The starting design was a 123-residue nanobody, modelled with its CDR1 and CDR3 loops lying against a strand of the acylphosphatase from Marinoscillum and reaching onto the surface around it.

Target sequence: MALEIRCFGKVQGVFFRASTKNLADDLKLKGWVQNEVEGSVLIHAEGDYKKLAELLEWSKEGPQFAVVNRVESWEAPDEDYPTFEIRQR

Starting nanobody: QLQLQESGPGLVKPSETLSLTCTVSGGLIFLTLVRDGWIRQPPGKGLEWIGHIRADGSTKYNPSLENRVTISVDTSKNQFSLKLSSVTAADTAVYYCARRSINPRRGRSLLVRGQGTLVTVSS

Co-folded model of the target and the binder:
């Protein structure tokens, strides 16, 4: 089971994607994180569900200079990514 | 792997409260685009929707049952529950907990259901 998270607020240009990758790597989660055209950050994460819960809880605040106003979260199919990567958009 | 498992007494006396718990394993109970809830199937009849609860605590109930139904969440146990008050023999059914998930990127919903538990209302 994969988890997808969309974070809204002041979330681009604040190292959100880099911080997400660092945490995902520490939690041994796979997938990706990307900026969305409308200004949100979208995360796709696969792995242990307790570690996915930790990532979700962290994303409600994000890194030091982020301001997360709202988070959407939902279940998605596993796509079996071998690593966790920052995607460019 | 997401699994939902019902637990609770299989026999309830008339006029008492039916109480069931659903334990969620392999998944998270706090997803904002998830509705967790209950359905039932009386013997020889079709499925009847009871109600659901969302991550923000809001509930929606079948109008025919709404004055007797409470659905709640215990986040510390990754569980949600059903209470149905003032039961009669008509409430005898197999009860299922169920999750409906909406995936906004794929435009699809997914329904996951427990195996079901028979609750008999009898003296």
């Amino acid at each position: 089971m994969a988890l997808e998270i969309r974070c809204f607020g002041k979330v681009q240009g604040v190292f959100f994607r880099a911080s997400t990758k660092n945490l995902a790597d520490d939690l041994k989660l796979k997938g990706w994180v990307q900026n969305e055209v409308e200004g949100s950050v979208l995360i796709h994460a696969e792995g242990d569900y307790k570690k996915l819960a930790e990532l979700l809880e962290w994303s409600k605040e994000g890194p030091q200079f982020a301001v997360v106003n709202r988070v959407e979260s939902w279940e998605a199919p596993d796509e079996d990514y071998p690593t966790f990567e920052i995607r460019q958009r | 792997q997401l699994q939902l498992q019902e637990s609770g007494p299989g026999l309830v006396k008339p006029s008492e409260t039916l109480s069931l718990t659903c334990t969620v394993s392999g998944g998270l109970i706090f997803l904002t685009l998830v509705r967790d809830g209950w359905i039932r199937q009386p013997p020889g009849k079709g499925l009847e929707w009871i109600g659901h609860i969302r991550a923000d605590g809001s509930t929606k109930y079948n109008p025919s049952l709404e004055n007797r139904v409470t659905i709640s969440v215990d986040t510390s146990k990754n569980q949600f529950s059903l209470k149905l008050s003032s039961v009669t023999a008509a409430d005898t059914a197999v009860y299922y907990c169920a999750r409906r998930s909406i995936n906004p990127r794929r435009g699809r919903s997914l329904l996951v259901r427990g195996q079901g538990t028979l609750v008999t209302v009898s003296s």

In CDR1, T32 and L33 paired backbone to backbone with target S73, while L28 and L31 rested against target L3 and its neighbours. CDR3 gathered around target W74 and offered arginines to the target's E4, E75 and E79. All structures and effects here were computed, by comparing predicted interfaces, and none was measured. Each mutant was made from the best design so far, the incumbent, and judged against it.

The first mutant combined L31→R and N103→G. Binder L31 had nestled against target L3, S73, W74 and E75, while N103 had leaned on target W74 and hydrogen-bonded to it and to the E75 backbone. Given these mutations, the model expected greatly diminished binding. It found no reliable pose. A charge in a greasy site and the loss of a hydrogen-bonding side chain were both plausible causes.

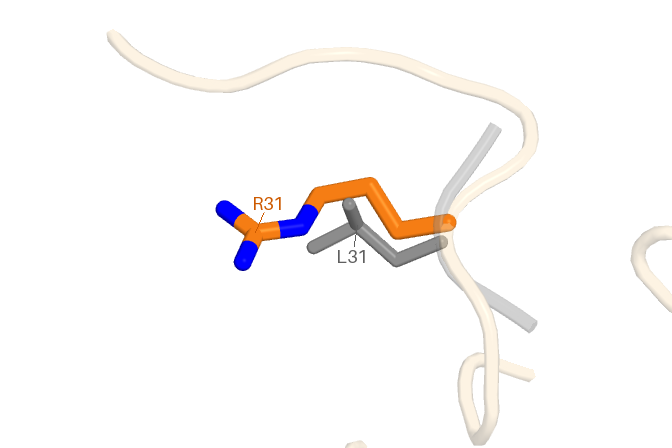
L31→R, with the old binder laid onto the new pose and no target residue near enough to draw; close-ups show old side chains in gray, new ones in orange and target residues in blue. Dashes in these pictures mark polar contacts in a single prediction; only those that persist from model to model count as bonds in the text.

G27→S came with R105→Y. The glycine had only grazed target Y49, whereas the arginine had formed a salt bridge with target E4 and lain against W32, L42 and W74. With this pair, predicted binding came out far weaker than for the incumbent, and the binder's placement became uncertain. Tyrosine cannot replace a salt bridge, which made it the likelier culprit, although the serine was not cleared.

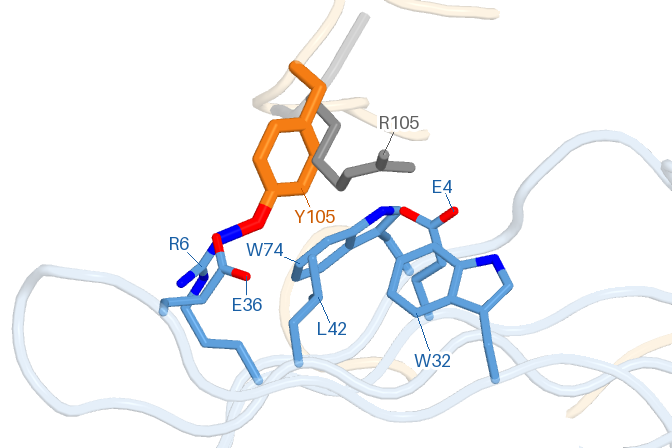
R105→Y among target E4, W32, L42 and W74.

G26→L enlarged a CDR1 residue that had brushed target M1 and Y49. In the model, the change seemed neutral for binding, and the glycine was kept. The leucine found no lasting contact, suggesting that extra hydrophobic surface had little to meet at this rim.

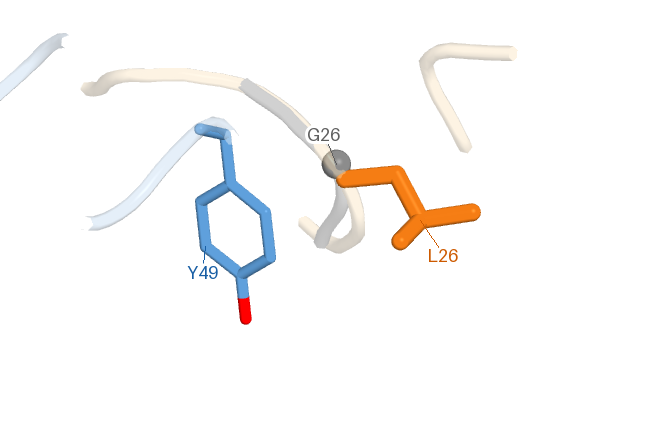
G26→L beside target Y49.

Next came N103→Y alone, replacing the amide that had bonded to target W74 and the E75 backbone. Predicted binding worsened, and no dependable pose emerged. An aromatic ring might seem a natural partner for tryptophan, but this site apparently preferred a compact side chain with its polar groups at the reach of asparagine.

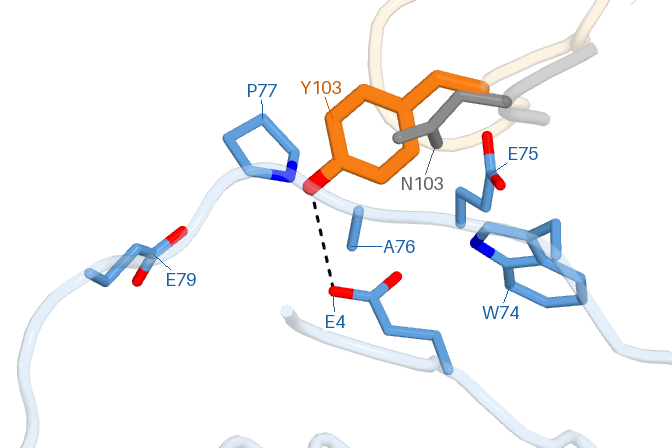
N103→Y with target E4, W74 through P77, and E79.

Another mutant joined L28→I, L31→I and R105→Y. Binder L28 had touched target L3, Y49 and A53, L31 had sat between target L3 and the S73 strand, and R105 had paired with target E4. Given all three, the model expected much poorer binding and could not settle on a pose. The arginine's charge was again missing, but isoleucine branches closer to the backbone than leucine and may also have fitted badly.

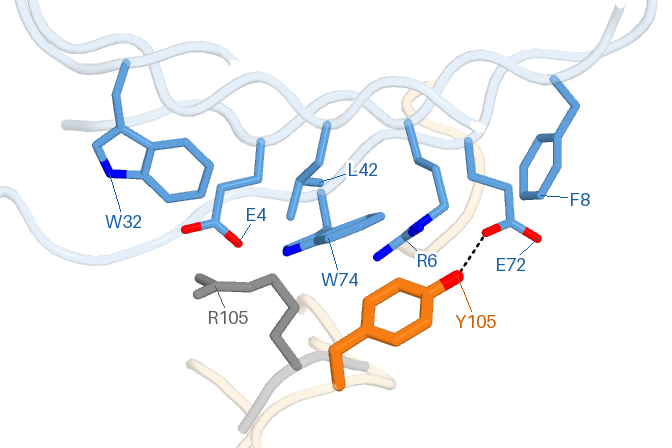
R105→Y with target E4, R6, F8, W32, L42, E72 and W74.

S101→G, N103→F and R106→L altered CDR3 together. The serine had hydrogen-bonded to target E75 and the asparagine to W74, while the arginine had formed salt bridges with target E4 and E79 and touched P77. With these mutations, computed binding came out weaker than for the incumbent, with no trustworthy geometry. Stripping polar groups from a loop facing acidic residues probably cost something, though an aromatic residue at 103 had already been unfavorable by itself.

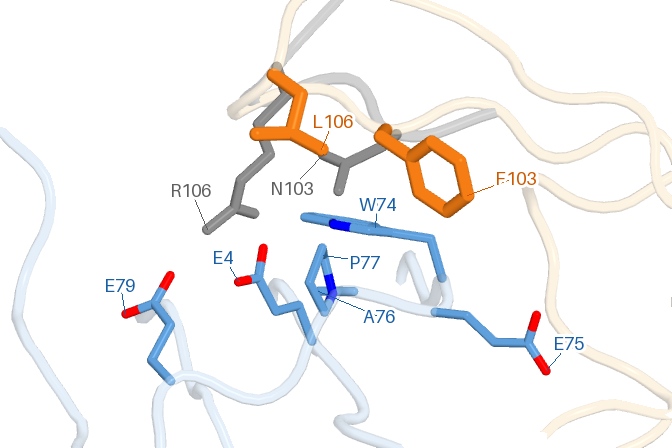
N103→F and R106→L with target E4, W74, E75, P77 and E79.

S101→D and N103→R put charges on the binder's hydrogen-bond partners for target E75 and W74. The pair seemed to hurt modelled binding severely, leaving the pose unresolved. Aspartate may have been repelled by target E75, and arginine may have been too long for the asparagine's place.

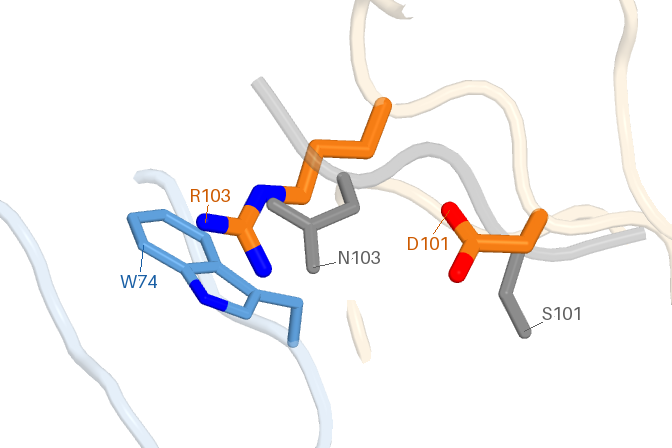
N103→R and S101→D with target W74, the old binder laid onto the new pose.

In CDR1, L28→Y was paired with T32→L. The leucine had lain against target L3, Y49 and A53, and the threonine had hydrogen-bonded to target S73 through both backbone and side chain. The consequence was a steep fall in predicted binding. No pose was firm enough to interpret, but leucine lacks threonine's hydroxyl, and tyrosine may have been too bulky at 28.

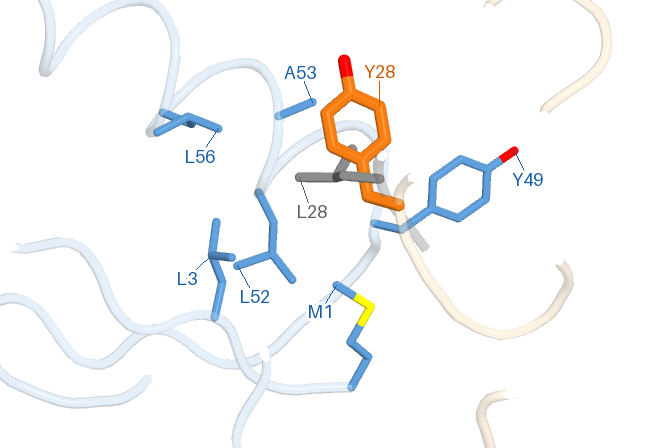
L28→Y with target M1, L3, Y49, L52, A53 and L56.

L28→Y then returned with T32→N, changing the same contacts with the target's helix and S73. Given this version, the model expected diminished binding, though the loss was less severe. Y28 touched target M1, Y49, L52 and E75, with hydrogen bonds to M1 and E75, but lacked the leucine's contacts with L3 and A53. N32 bonded to the target backbone at V71 and S73, and both it and binder L33 met target E72. However, position 32 lost its backbone-to-backbone bond with S73. A polar residue there seemed easier to accommodate than leucine, yet the new contacts apparently did not repay the original fit.

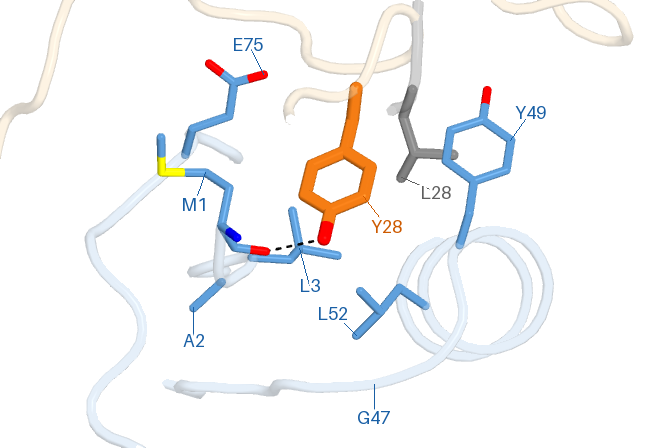
L28→Y with target M1, L3, Y49, L52 and E75.

P104→Y replaced the binder proline that had rested on target W74. With this single mutation, predicted binding came out far weaker than for the incumbent, and the complex had no reliable arrangement. Proline probably supplied both a small surface against the indole and a restraint on the loop's shape, a combination tyrosine could not offer.

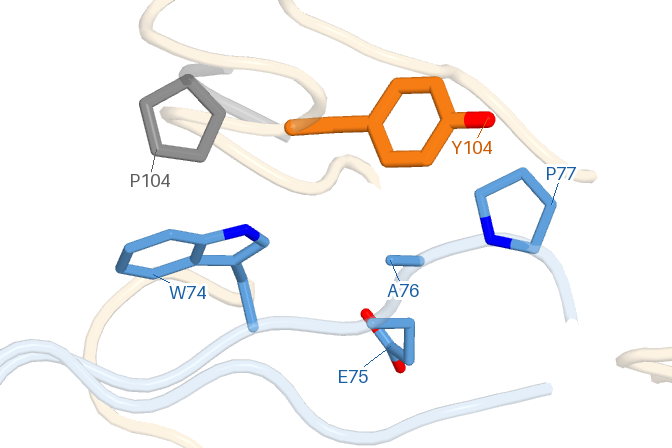
P104→Y beside target W74, E75, A76 and P77.

L31→Q exchanged the leucine lying against target L3, S73, W74 and E75 for a polar residue of similar size. It seemed to hurt binding badly in the model, which could no longer place the binder with confidence. Because the mutation stood alone, it gave the clearest evidence that position 31 needed a hydrophobic side chain, consistent with the earlier mutant carrying arginine there.

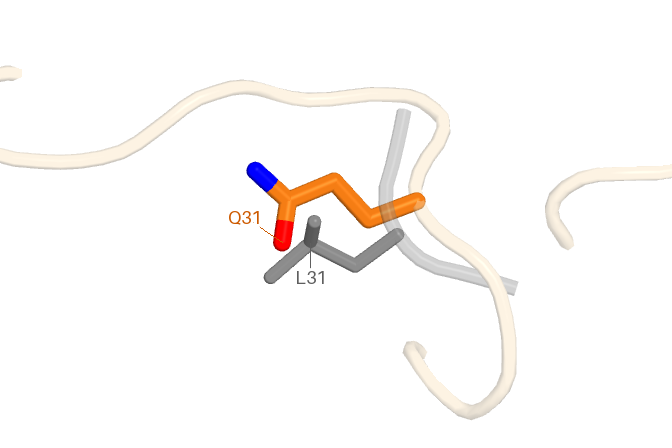
L31→Q, with the old binder laid onto the new pose and no target residue close enough to show.

L31→F, T32→Y and R105→L were examined together, at residues that had respectively touched target L3, bonded to S73 and paired with E4. Predicted binding worsened sharply, with no convincing pose. Larger rings may have crowded CDR1, and leucine could not keep the salt bridge, but the blame could not be divided.

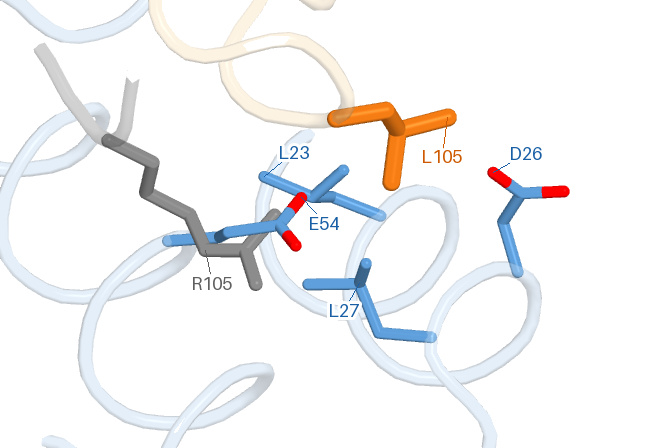
R105→L with target L23, D26, L27 and E54, the old binder laid onto the new pose.

L33→E and R108→E followed. Binder L33 had paired with the backbone of target S73 and leaned on W74, while R108 had scarcely reached target P77. Given both glutamates, the model expected improved binding, and this mutant became the incumbent. E33 kept the backbone bond and lay against target S73 and W74, despite the like charge of E72 nearby. E108 made no steady contact. Elsewhere, binder N103 lost its bond to the target E75 backbone, and R105 its packing against target E4 and L42. These contacts did not explain the gain, and neither mutation could be credited alone.

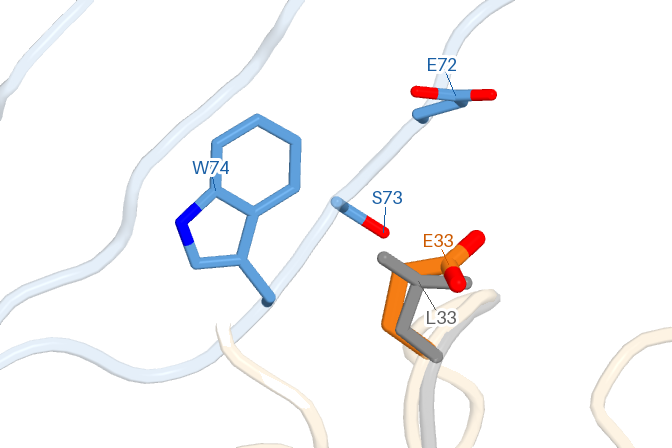
L33→E alongside target E72, S73 and W74.

On this background, L31→F was combined with R99→K. The leucine had been touching target L3, S73 and W74, and the arginine had formed a salt bridge with target E75. With these mutations, modelled binding came out weaker than for the incumbent. K99 preserved the bridge, and F31 kept the leucine's partners while adding E75. Binder L28, however, lost contact with target Y49 and L52, and E33 was no longer close to target E72. The larger ring may have nudged CDR1 away from the helix, although the shorter lysine could also have contributed.

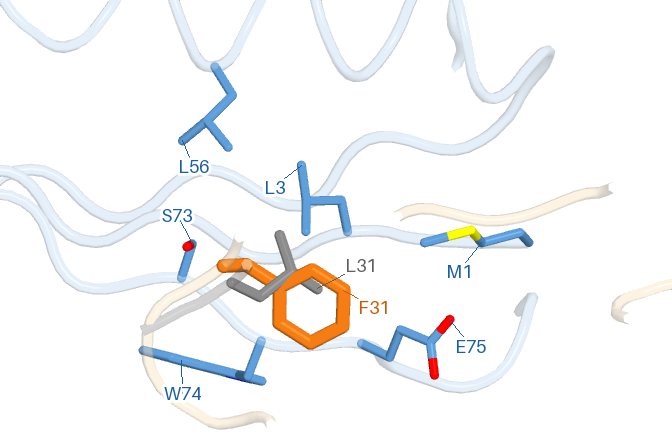
L31→F among target M1, L3, L56, S73, W74 and E75.

I102→Y changed a CDR3 residue that had made only glancing contact with target W74. It seemed to help predicted binding and was carried forward into a new incumbent. The tyrosine also merely skimmed W74, so direct contacts offered no explanation. An effect on the loop's conformation was possible but unproven.

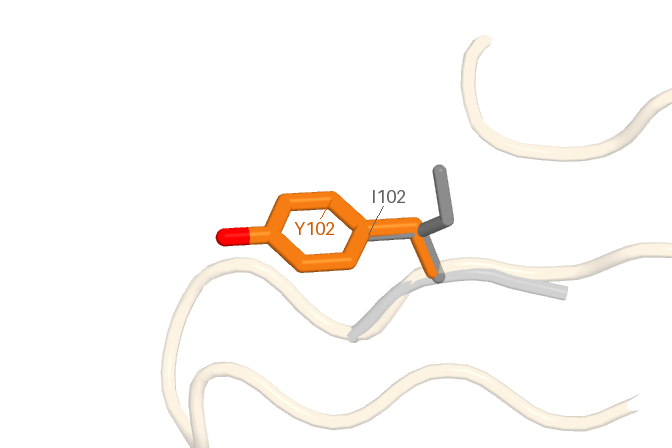
I102→Y, with no target residue near enough to draw.

I29→L, V34→T and R106→S came as a group. Neither CDR1 residue had held a steady target contact, and R106 by then only rested on target P77, without its original salt bridges. Computed binding improved, and all three mutations entered the incumbent. None of the new residues engaged the target consistently, leaving the gain unexplained, but the arginine was evidently dispensable in this setting.

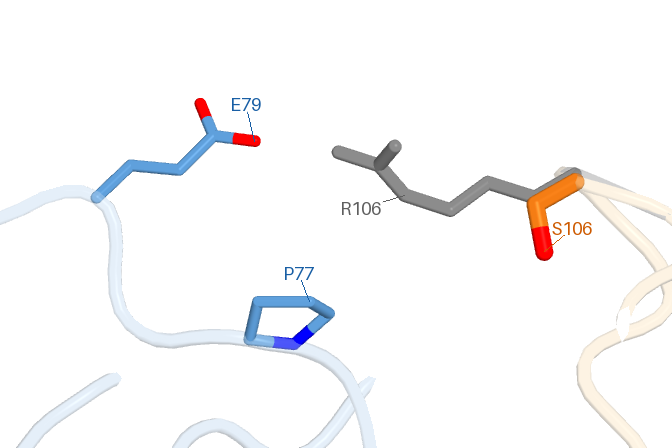
R106→S with target P77 and E79.

L110→T altered a CDR3 residue with no persistent target contact. Given this mutation, the model expected essentially unaltered binding, and the incumbent stayed. The threonine likewise remained clear of the target, which probably accounted for the indifference.

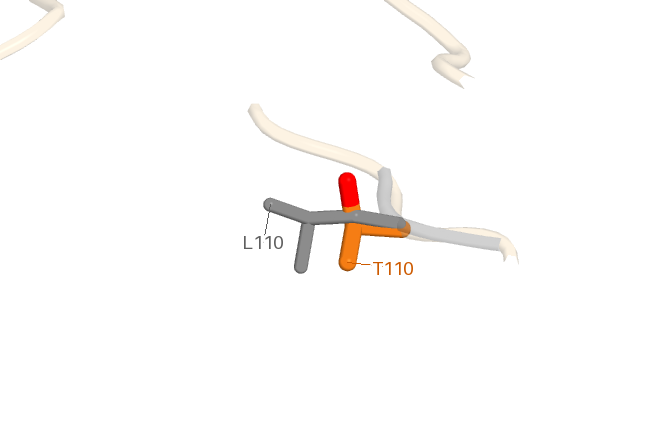
L110→T, with no target residue within drawing distance.

The best design overall therefore carried I29→L, L33→E, V34→T, I102→Y, R106→S and R108→E. Its predicted binding was far better than that of the starting design, and its interface was modelled with confidence.

Final nanobody: QLQLQESGPGLVKPSETLSLTCTVSGGLLFLTETRDGWIRQPPGKGLEWIGHIRADGSTKYNPSLENRVTISVDTSKNQFSLKLSSVTAADTAVYYCARRSYNPRSGESLLVRGQGTLVTVSS

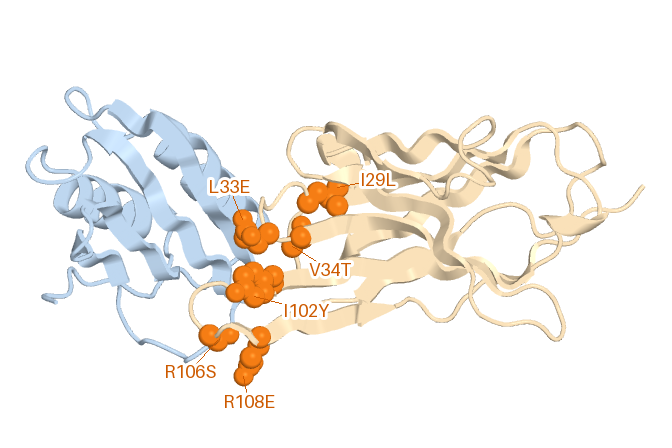
The whole final complex, with the target in pale blue, the binder in pale orange and the side chains that differ from the start as orange spheres.

The predictions favored a binder that held the target's S73 to E75 strand with both loops. In CDR1, this meant leucines at 28 and 31 against target L3, with L28 also reaching Y49, L52 and A53 on the helix. It also meant backbone pairing from positions 32 and 33 to target S73, supported by the hydroxyl of T32. In CDR3, the preferred arrangement placed R99 and S101 on target E75, compact N103 and rigid P104 on target W74, and R105 against target E4 and W32.

The clearest things to avoid were a polar residue at binder position 31 and tyrosine at 103 or 104, each tested alone. Replacements at 28, 32, 99, 101 and 105 also accompanied weaker predicted binding, even when conservative, but were tried only in combinations. The predicted gains came from mutants that kept these central side chains and varied the residues beside them, often where there was little or no direct contact with the target.